Mutations in an antibody Fv modelled against bacterial dihydrofolate reductase

The target is a bacterial dihydrofolate reductase: MEIIIIAAIARNRIIGRDGKMPWHIPEELRLFKKTTMGHPLIMGRKTFESFPGPLPGRRHIVLSRNPDYMPRGGEYAASLAAALDLCEEGEKAFIIGGSQIFKQGLAVATGMILTLIHRDAEGDVTFPEFSEQEFIETGRKAYPDCSEPFTVITYRRNTARVET

The starting Fv, numbered sequentially along each chain, is: VH: QVQLKQSGPGLVQPSQSLSITCTVSGFSLTKRSVHWVRQSPGKGLEWLGVIYKGGVTDYNTPFTSRLSINKDNSKSQVFFKMNSLQSNDTAIYYCARLGEGGGQIFEYWGQGTLVTVSA VL: DILLTQSPVILSVSPGERVSFSCRASQSIDIVVHWYQQRTNGSPRLLIKYTDELMDGIPSRFSGSGSGTDFTLSINSVESEDIADYYCQQSYGNLLTFGAGTKLELK

Predicted starting complex, target first:
Amino acid sequence: MEIIIIAAIARNRIIGRDGKMPWHIPEELRLFKKTTMGHPLIMGRKTFESFPGPLPGRRHIVLSRNPDYMPRGGEYAASLAAALDLCEEGEKAFIIGGSQIFKQGLAVATGMILTLIHRDAEGDVTFPEFSEQEFIETGRKAYPDCSEPFTVITYRRNTARVET
Amino acid sequence: QVQLKQSGPGLVQPSQSLSITCTVSGFSLTKRSVHWVRQSPGKGLEWLGVIYKGGVTDYNTPFTSRLSINKDNSKSQVFFKMNSLQSNDTAIYYCARLGEGGGQIFEYWGQGTLVTVSA
Amino acid sequence: DILLTQSPVILSVSPGERVSFSCRASQSIDIVVHWYQQRTNGSPRLLIKYTDELMDGIPSRFSGSGSGTDFTLSINSVESEDIADYYCQQSYGNLLTFGAGTKLELK
């Protein structure tokens, strides 16, 4: 199973302000939709509740420690491990936030797709630090002609055996 | 090659229970979910529920009180049980598996089990 | 729940004719519609996913189109093996639903 963290981050690593993204970039949203369509999205409760409704064509698996939580239009899971058990072994699952879920996801992700917004943003939520020894950049594409310029960076988890 | 084979047809009396076994091959129940869909004259094709690879189930709301899906991973068998059948539960019952490319799309189907609930 | 209304109920055609099957959704479902064929005494067979993506092994005479609420399955030259019932299915919402089907028969 491919477990992919996907996120848009500002130059100063901000991903959120007051429970929502501090930018609106239609071109990035369309790319996110194209990339994730048909695949399950794993997220925290705050991220799920920030949507006006479920994103079309994708399962929403919502993590909450509250066993009575009922995500309308989504599926409940008590943990990241339980969420992954709701996915097919041969499919691609996307971890889409927020910060606490990204932090947990870094331990299990097989790759990442990070969109770098070429400016600083005000906010109170950051993308967690990750080891560049654990994740190797495999590709990079700039989108300079959009409403805000951004760059998409792809990573794969380093599976190379540690050598003597 | 992916195959789903179902137990044969059944005649069920009103208020009785229905049991169907779906035996799978070409994939592991530890890696794939199995879904159940029925086809009736009154409502056509209708999604009933799923058992996920880890054993968690999810059922279509009208069926939550009377549907039970279980499995035995080592025998490659999924067990469908529905209680309190009435005449409008007469249908062909299918087990099905999703395709390789993701999404809630049924690429592989069992042969179906005709279930008749006597009037 | 998202209702899928298929029309007509029956299509009667001669071999070699072009046919179209209509599926209308009760709300916008973007492109998230899939098409199945079911021959007599057979199980459903997936033909097309996401409006227009033809499955491997499905003849190129089959195609799909549409978006939003109106979707079409087309066969550009009907063959006798195409005699079947055809169903649309949506996976836009969390509850999967199917249309009632359109029967294709030969004149």

Every structure and binding outcome described here is computed rather than measured.

1. The first mutant combines VH D58R in CDR-H2 with VL S91T in CDR-L3. In the starting design, its parent, VH D58 has no stable contact and VL S91 only grazes target G57. The mutant is predicted to bind better and becomes the parent. VH R58 lightly touches target E75 and Y76, VL T91 still grazes G57, and VH R32 loses its salt bridge to target E88. Replacing an acid with a base near E75 may help, but the mutations are not tested separately.

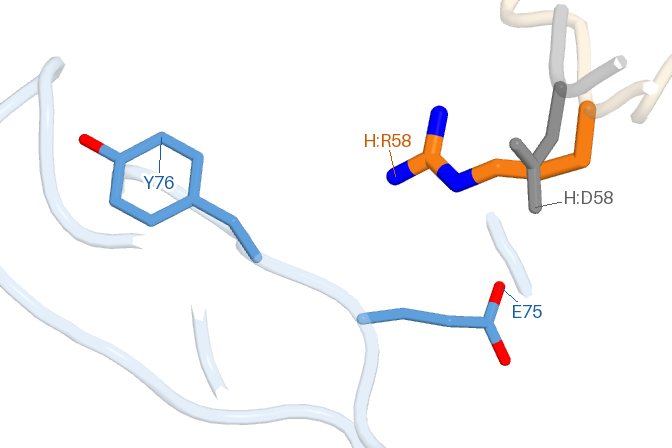
VH D58R beside target E75 and Y76, with the old side chain gray, the new one orange and target residues blue. Throughout, dashed lines are the polar contacts of just the one model drawn; some don't hold up in repeat predictions, and the text doesn't count them.

2. VH Q104W replaces a CDR-H3 glutamine that rests against target R59. The change is predicted to be neutral, and the parent stays. The indole also lies against R59, while VH R58 settles onto target E75. The larger side chain appears to fit without adding much.

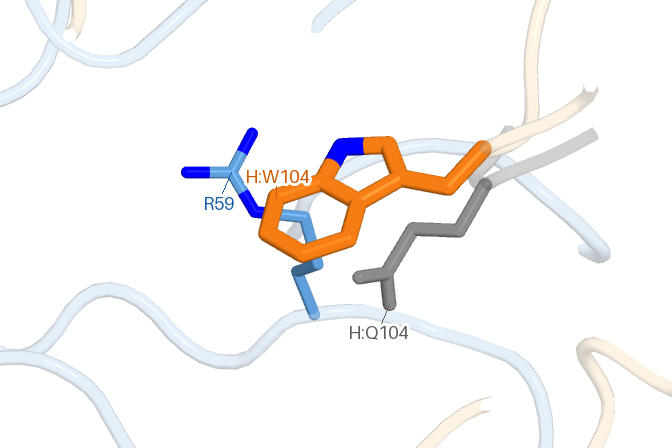
VH Q104W with target R59.

3. VH K31R in CDR-H1 accompanies VH Y52A in CDR-H2. VH K31 lies against target E89, with a hydrogen bond between their backbones; VH Y52 hydrogen-bonds to target R59 and E75 and contacts R59 and L86. The mutant underperforms badly in silico. It yields no reliable bound arrangement from which to read contacts. Losing the ring is a plausible cause, though a contribution from VH R31 cannot be excluded.

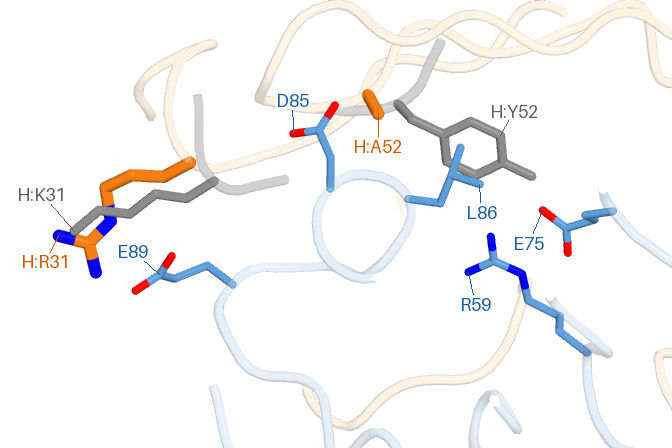
VH Y52A and K31R with target R59, E75, D85, L86 and E89.

4. VH Q104N shortens the side chain touching target R59, and VL D30Y removes the CDR-L1 aspartate that forms a salt bridge with target K33. Predicted affinity is much lower. VH N104 makes no lasting contact, and VL Y30 leans on target K33 and M37 but offers no negative charge. Either the shorter reach or the lost ion pair could be responsible.

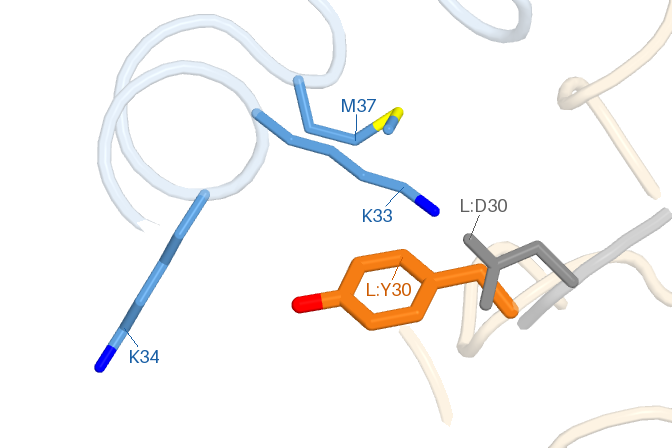
VL D30Y with target K33, K34 and M37.

5. VH Y52W enlarges the ring that touches target R59 and L86 and removes the hydroxyl available to R59 and E75. The modelled interface is about as good as before, and the parent is retained. Tryptophan keeps the packing without the hydrogen bonds, suggesting that the aromatic surface matters more.

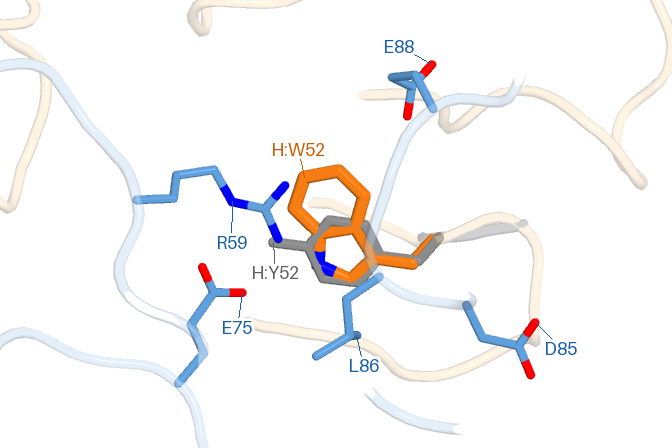
VH Y52W with target R59, E75, D85, L86 and E88.

6. VH G101D in CDR-H3 is paired with VL Y50F in CDR-L2. In the parent, VH G101 brushes target H39 and E91, and VL Y50 brushes target M37 and G38. Together the mutations are predicted to be neutral and are not adopted. VH D101 only skims E91, VL F50 sits against G38, and the backbone hydrogen bond from VH G103 to G38 disappears. Small gains and losses may cancel.

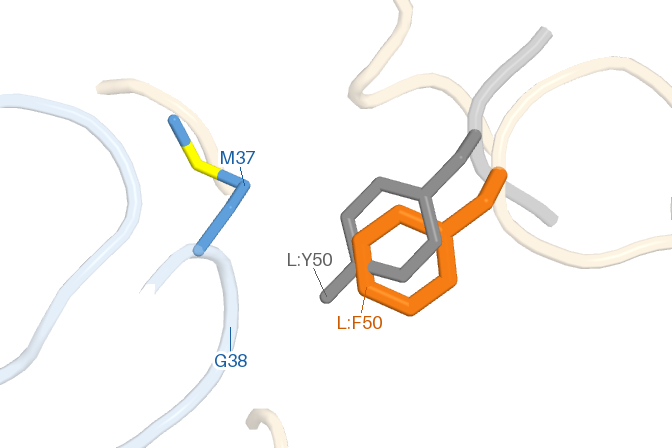
VL Y50F with target M37 and G38.

7. VH Y52G removes the whole side chain that engages target R59, E75 and L86. The modelled interface deteriorates sharply. VH G52 scarcely reaches target D85, to which the backbone of VH K53, G54 and G55 now hydrogen-bonds. The salt bridges from VH K53 to target E89 and VL D30 to target K33 vanish, as does the bond from VH G103 to target G38. Such distant losses suggest that the ring helps position the entire Fv.

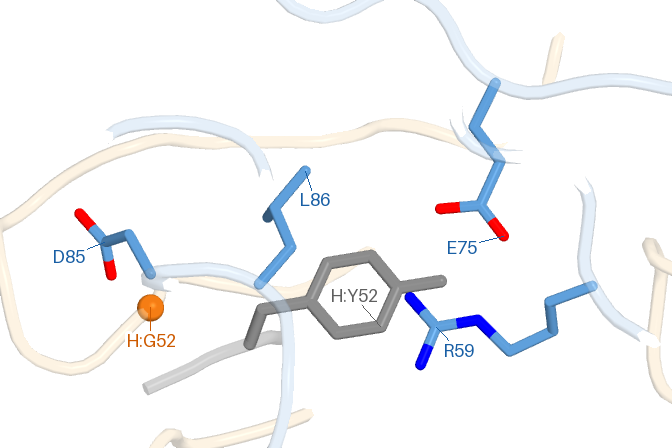
VH Y52G with target R59, E75, D85 and L86.

8. VH Y52L puts an aliphatic side chain in place of the ring against target R59 and L86, while VH G103D alters the CDR-H3 glycine bonded to the backbone of target G38. The mutant is predicted to bind far worse, and no dependable complex emerges. Leucine may be a poor substitute for a flat ring, or aspartate may disturb the close backbone approach; the pair cannot distinguish these explanations.

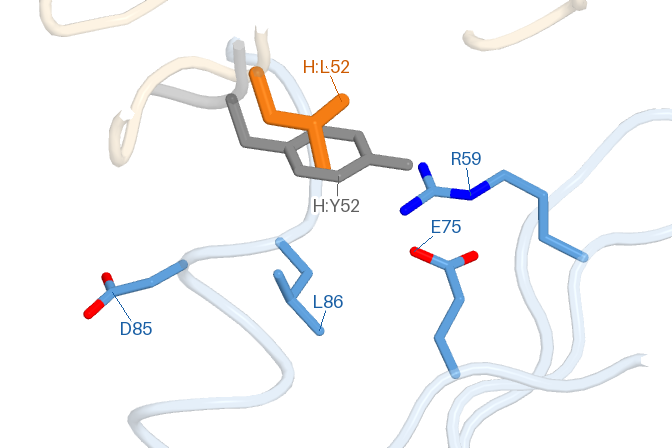
VH Y52L with target R59, E75, D85 and L86.

9. VH Y52F removes only the hydroxyl of the tyrosine that hydrogen-bonds to target R59 and E75. Predicted affinity is essentially unchanged, so the parent keeps tyrosine. Phenylalanine still contacts target R59 and L86. As with tryptophan, an aromatic face seems sufficient, since it can lie against both an arginine and a hydrophobic leucine.

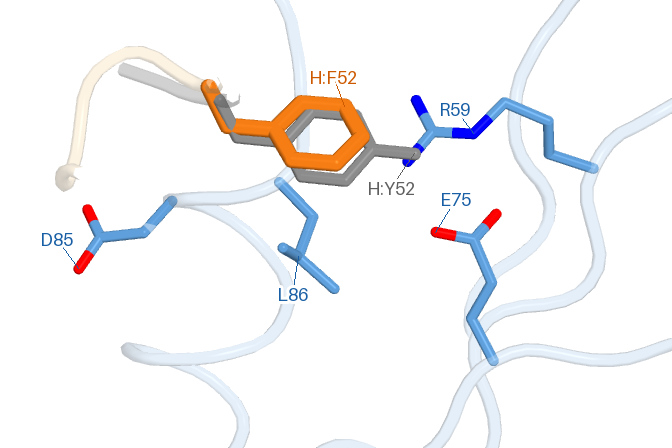
VH Y52F with target R59, E75, D85 and L86.

10. VH R32H changes a CDR-H1 residue in marginal contact with target E88 and G90, and VL D30S removes the partner of target K33. This mutant underperforms the parent in silico. VH H32 hydrogen-bonds to E88, but VL S30 has no persistent contact and VH G103 loses its bond to target G38. As in mutant 4, losing VL D30 coincides with a decline, though again alongside another mutation.

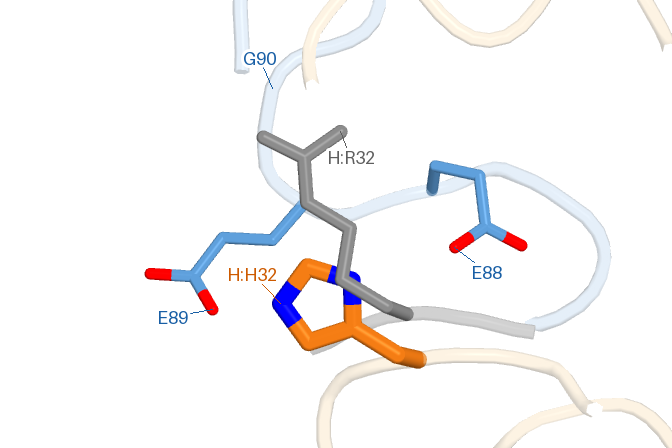
VH R32H with target E88, E89 and G90.

11. VH L98R replaces a CDR-H3 leucine lying against target E88. The modelled interface improves, and this mutant becomes the parent. VH R98 contacts target E88 and E91 and forms salt bridges with both. VH R32 regains its bridge to E88 and engages target E89, including its backbone, although VH K53 loses its bridge to E89 and VH Q104 draws away from target R59. A long, positive side chain probably complements this acidic loop better than leucine can.

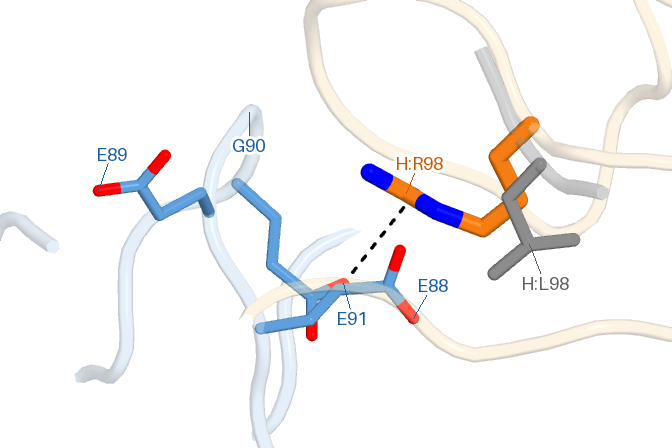
VH L98R with target E88, E89, G90 and E91.

12. VH R58K is combined with VH G101S. In the new parent, VH R58 forms a salt bridge with target E75 despite the nearby positive charge of target R59, and VH G101 hydrogen-bonds to the backbone of target G90. The pair is predicted to be strongly deleterious. VH K58 hardly reaches E75, and VH S101 has no stable contact. VH R32 and R98 lose packing against target E89 and E91, respectively, and R98 comes close to R59. Lysine's shorter reach or the loss of glycine's flexibility could explain the decline.

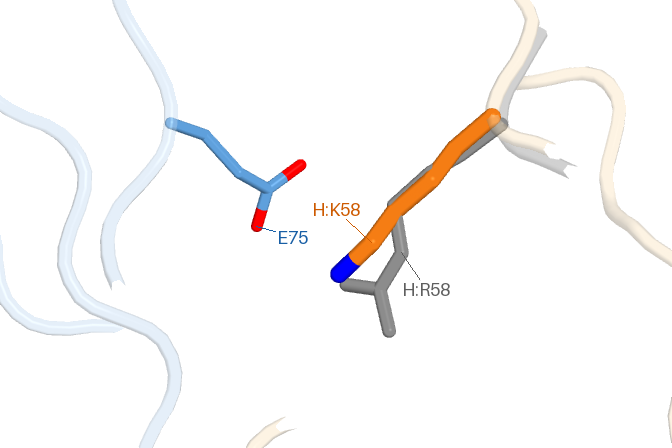
VH R58K with target E75.

13. VH R98Y exchanges the arginine bridging target E88 and E91 for an uncharged ring. Predicted affinity is lower. Tyrosine touches E88 but forms no salt bridge. VH Q104 returns to target R59, while VH R32 releases target E89 and VH G101 loses its bond to target G90. Since both leucine and tyrosine fall short of arginine, charge probably matters more here than bulk.

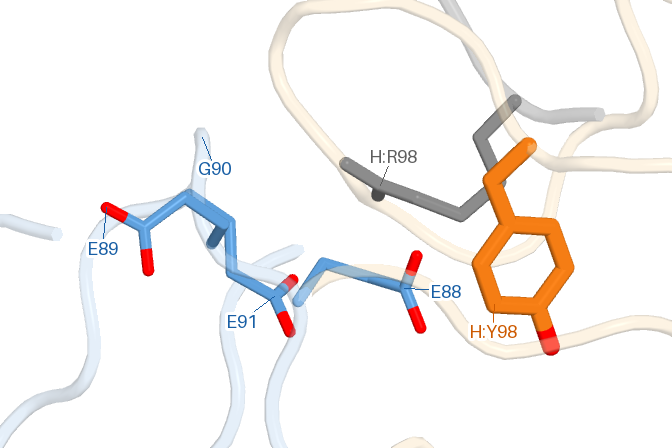
VH R98Y with target E88, E89, G90 and E91.

14. VH V56K changes a CDR-H2 valine resting on target L86, and VH Q104W replaces a glutamine that now only grazes target R59 and E91. The mutant outperforms the parent in silico and succeeds it. VH K56 keeps the L86 contact, presumably through its aliphatic stem, VH W104 lies against R59, and VH K53 gains a hydrogen bond to the backbone of target L84. Q104W alone was neutral in an earlier parent, but it may matter now that it restores a contact, so neither mutation can take sole credit.

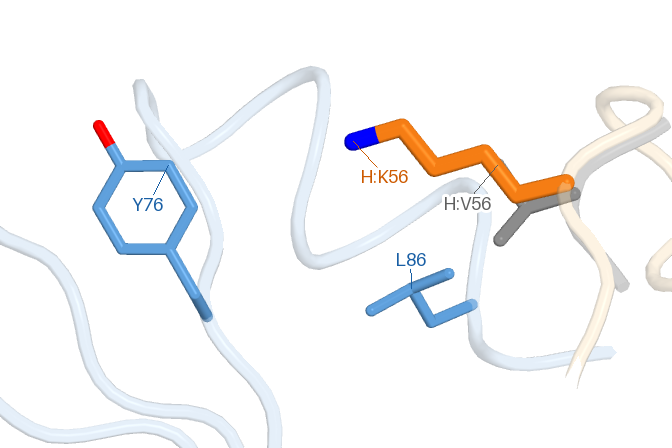
VH V56K with target Y76 and L86.

15. VH R58Y replaces the arginine that lies against target E75 and pairs with its charge, close to target R59. The mutant is predicted to bind much worse. Tyrosine finds no lasting contact, and VH K53 loses its bond to target L84, although the VH S33 backbone gains one to target E88. This single mutation suggests that attraction to E75 outweighs any repulsion from R59.

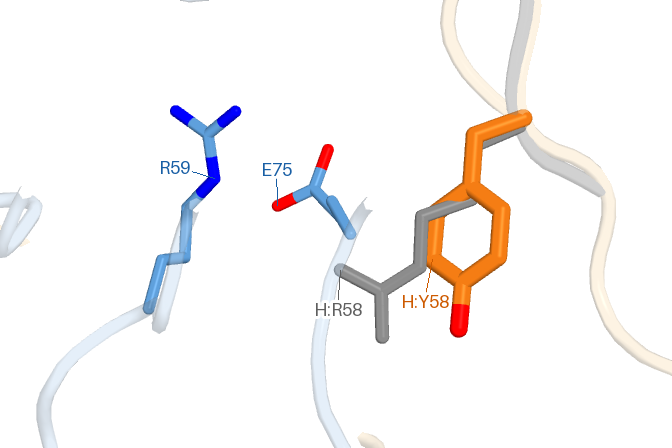
VH R58Y with target R59 and E75.

16. VH G101S and G102S alter adjacent CDR-H3 glycines, the first bonded to the backbone of target G90 and the second just touching target G38 and H39. The modelled interface deteriorates greatly. Neither serine holds a contact, VH R32 releases target E89, and VH Y52 no longer packs against target R59, although the VH S33 backbone bonds to target E88. The loop may need conformations that favor glycine. G101S also appears in mutant 12 but is never isolated, and an earlier parent tolerated G101D in a pair, before the G90 bond had formed.

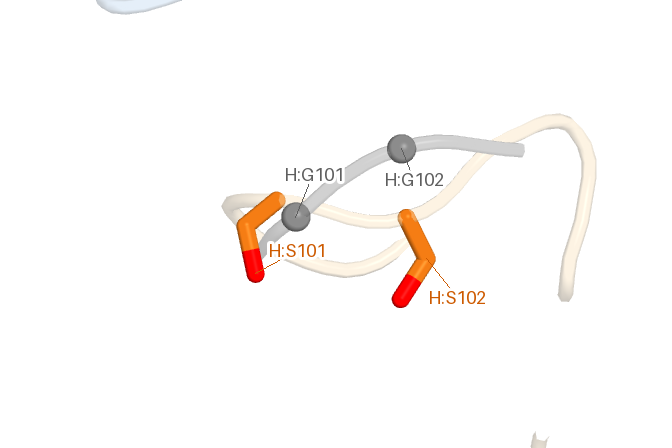
VH G101S and G102S, with the old binder laid onto the new pose and no target residue close enough to draw.

The best design overall is mutant 14, which carries VH V56K, D58R, L98R and Q104W with VL S91T. It has a confidently modelled interface and is predicted to bind far better than the starting Fv.

Its sequence is: VH: QVQLKQSGPGLVQPSQSLSITCTVSGFSLTKRSVHWVRQSPGKGLEWLGVIYKGGKTRYNTPFTSRLSINKDNSKSQVFFKMNSLQSNDTAIYYCARRGEGGGWIFEYWGQGTLVTVSA VL: DILLTQSPVILSVSPGERVSFSCRASQSIDIVVHWYQQRTNGSPRLLIKYTDELMDGIPSRFSGSGSGTDFTLSINSVESEDIADYYCQQTYGNLLTFGAGTKLELK

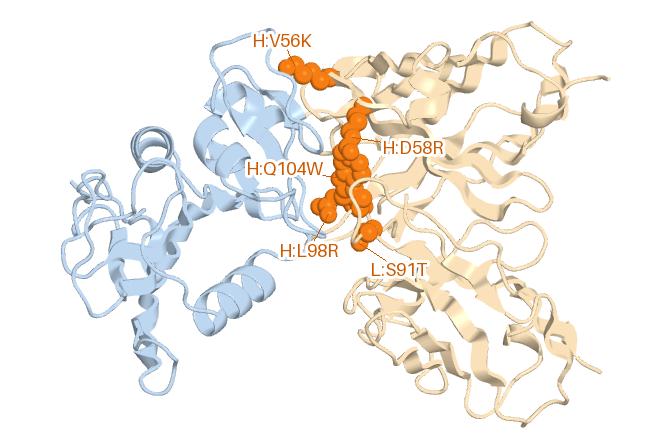
The final complex, with the target pale blue, the Fv pale orange and side chains that differ from the start as orange spheres.

Against this target, the predictions favor arginine at VH 98, facing the acidic loop at target E88 and E91, and arginine at VH 58, facing the strand residue E75. They also favor an aromatic ring at VH 52 against target R59 and L86, where tyrosine, phenylalanine and tryptophan serve about equally. VH K31, R32, S33 and K53 add hydrogen bonds along target L84 to E89.

Evidence from paired mutations more tentatively favors VH K56 beside target L86, VH W104 against target R59, and an acid at VL 30 opposite target K33. It also supports keeping glycines at VH 101 to 103, where the backbone meets target G90 and G38. The changes to avoid, on these predictions, are removing the ring at VH 52, placing uncharged residues at VH 58 or 98, and combining substitutions in that glycine stretch.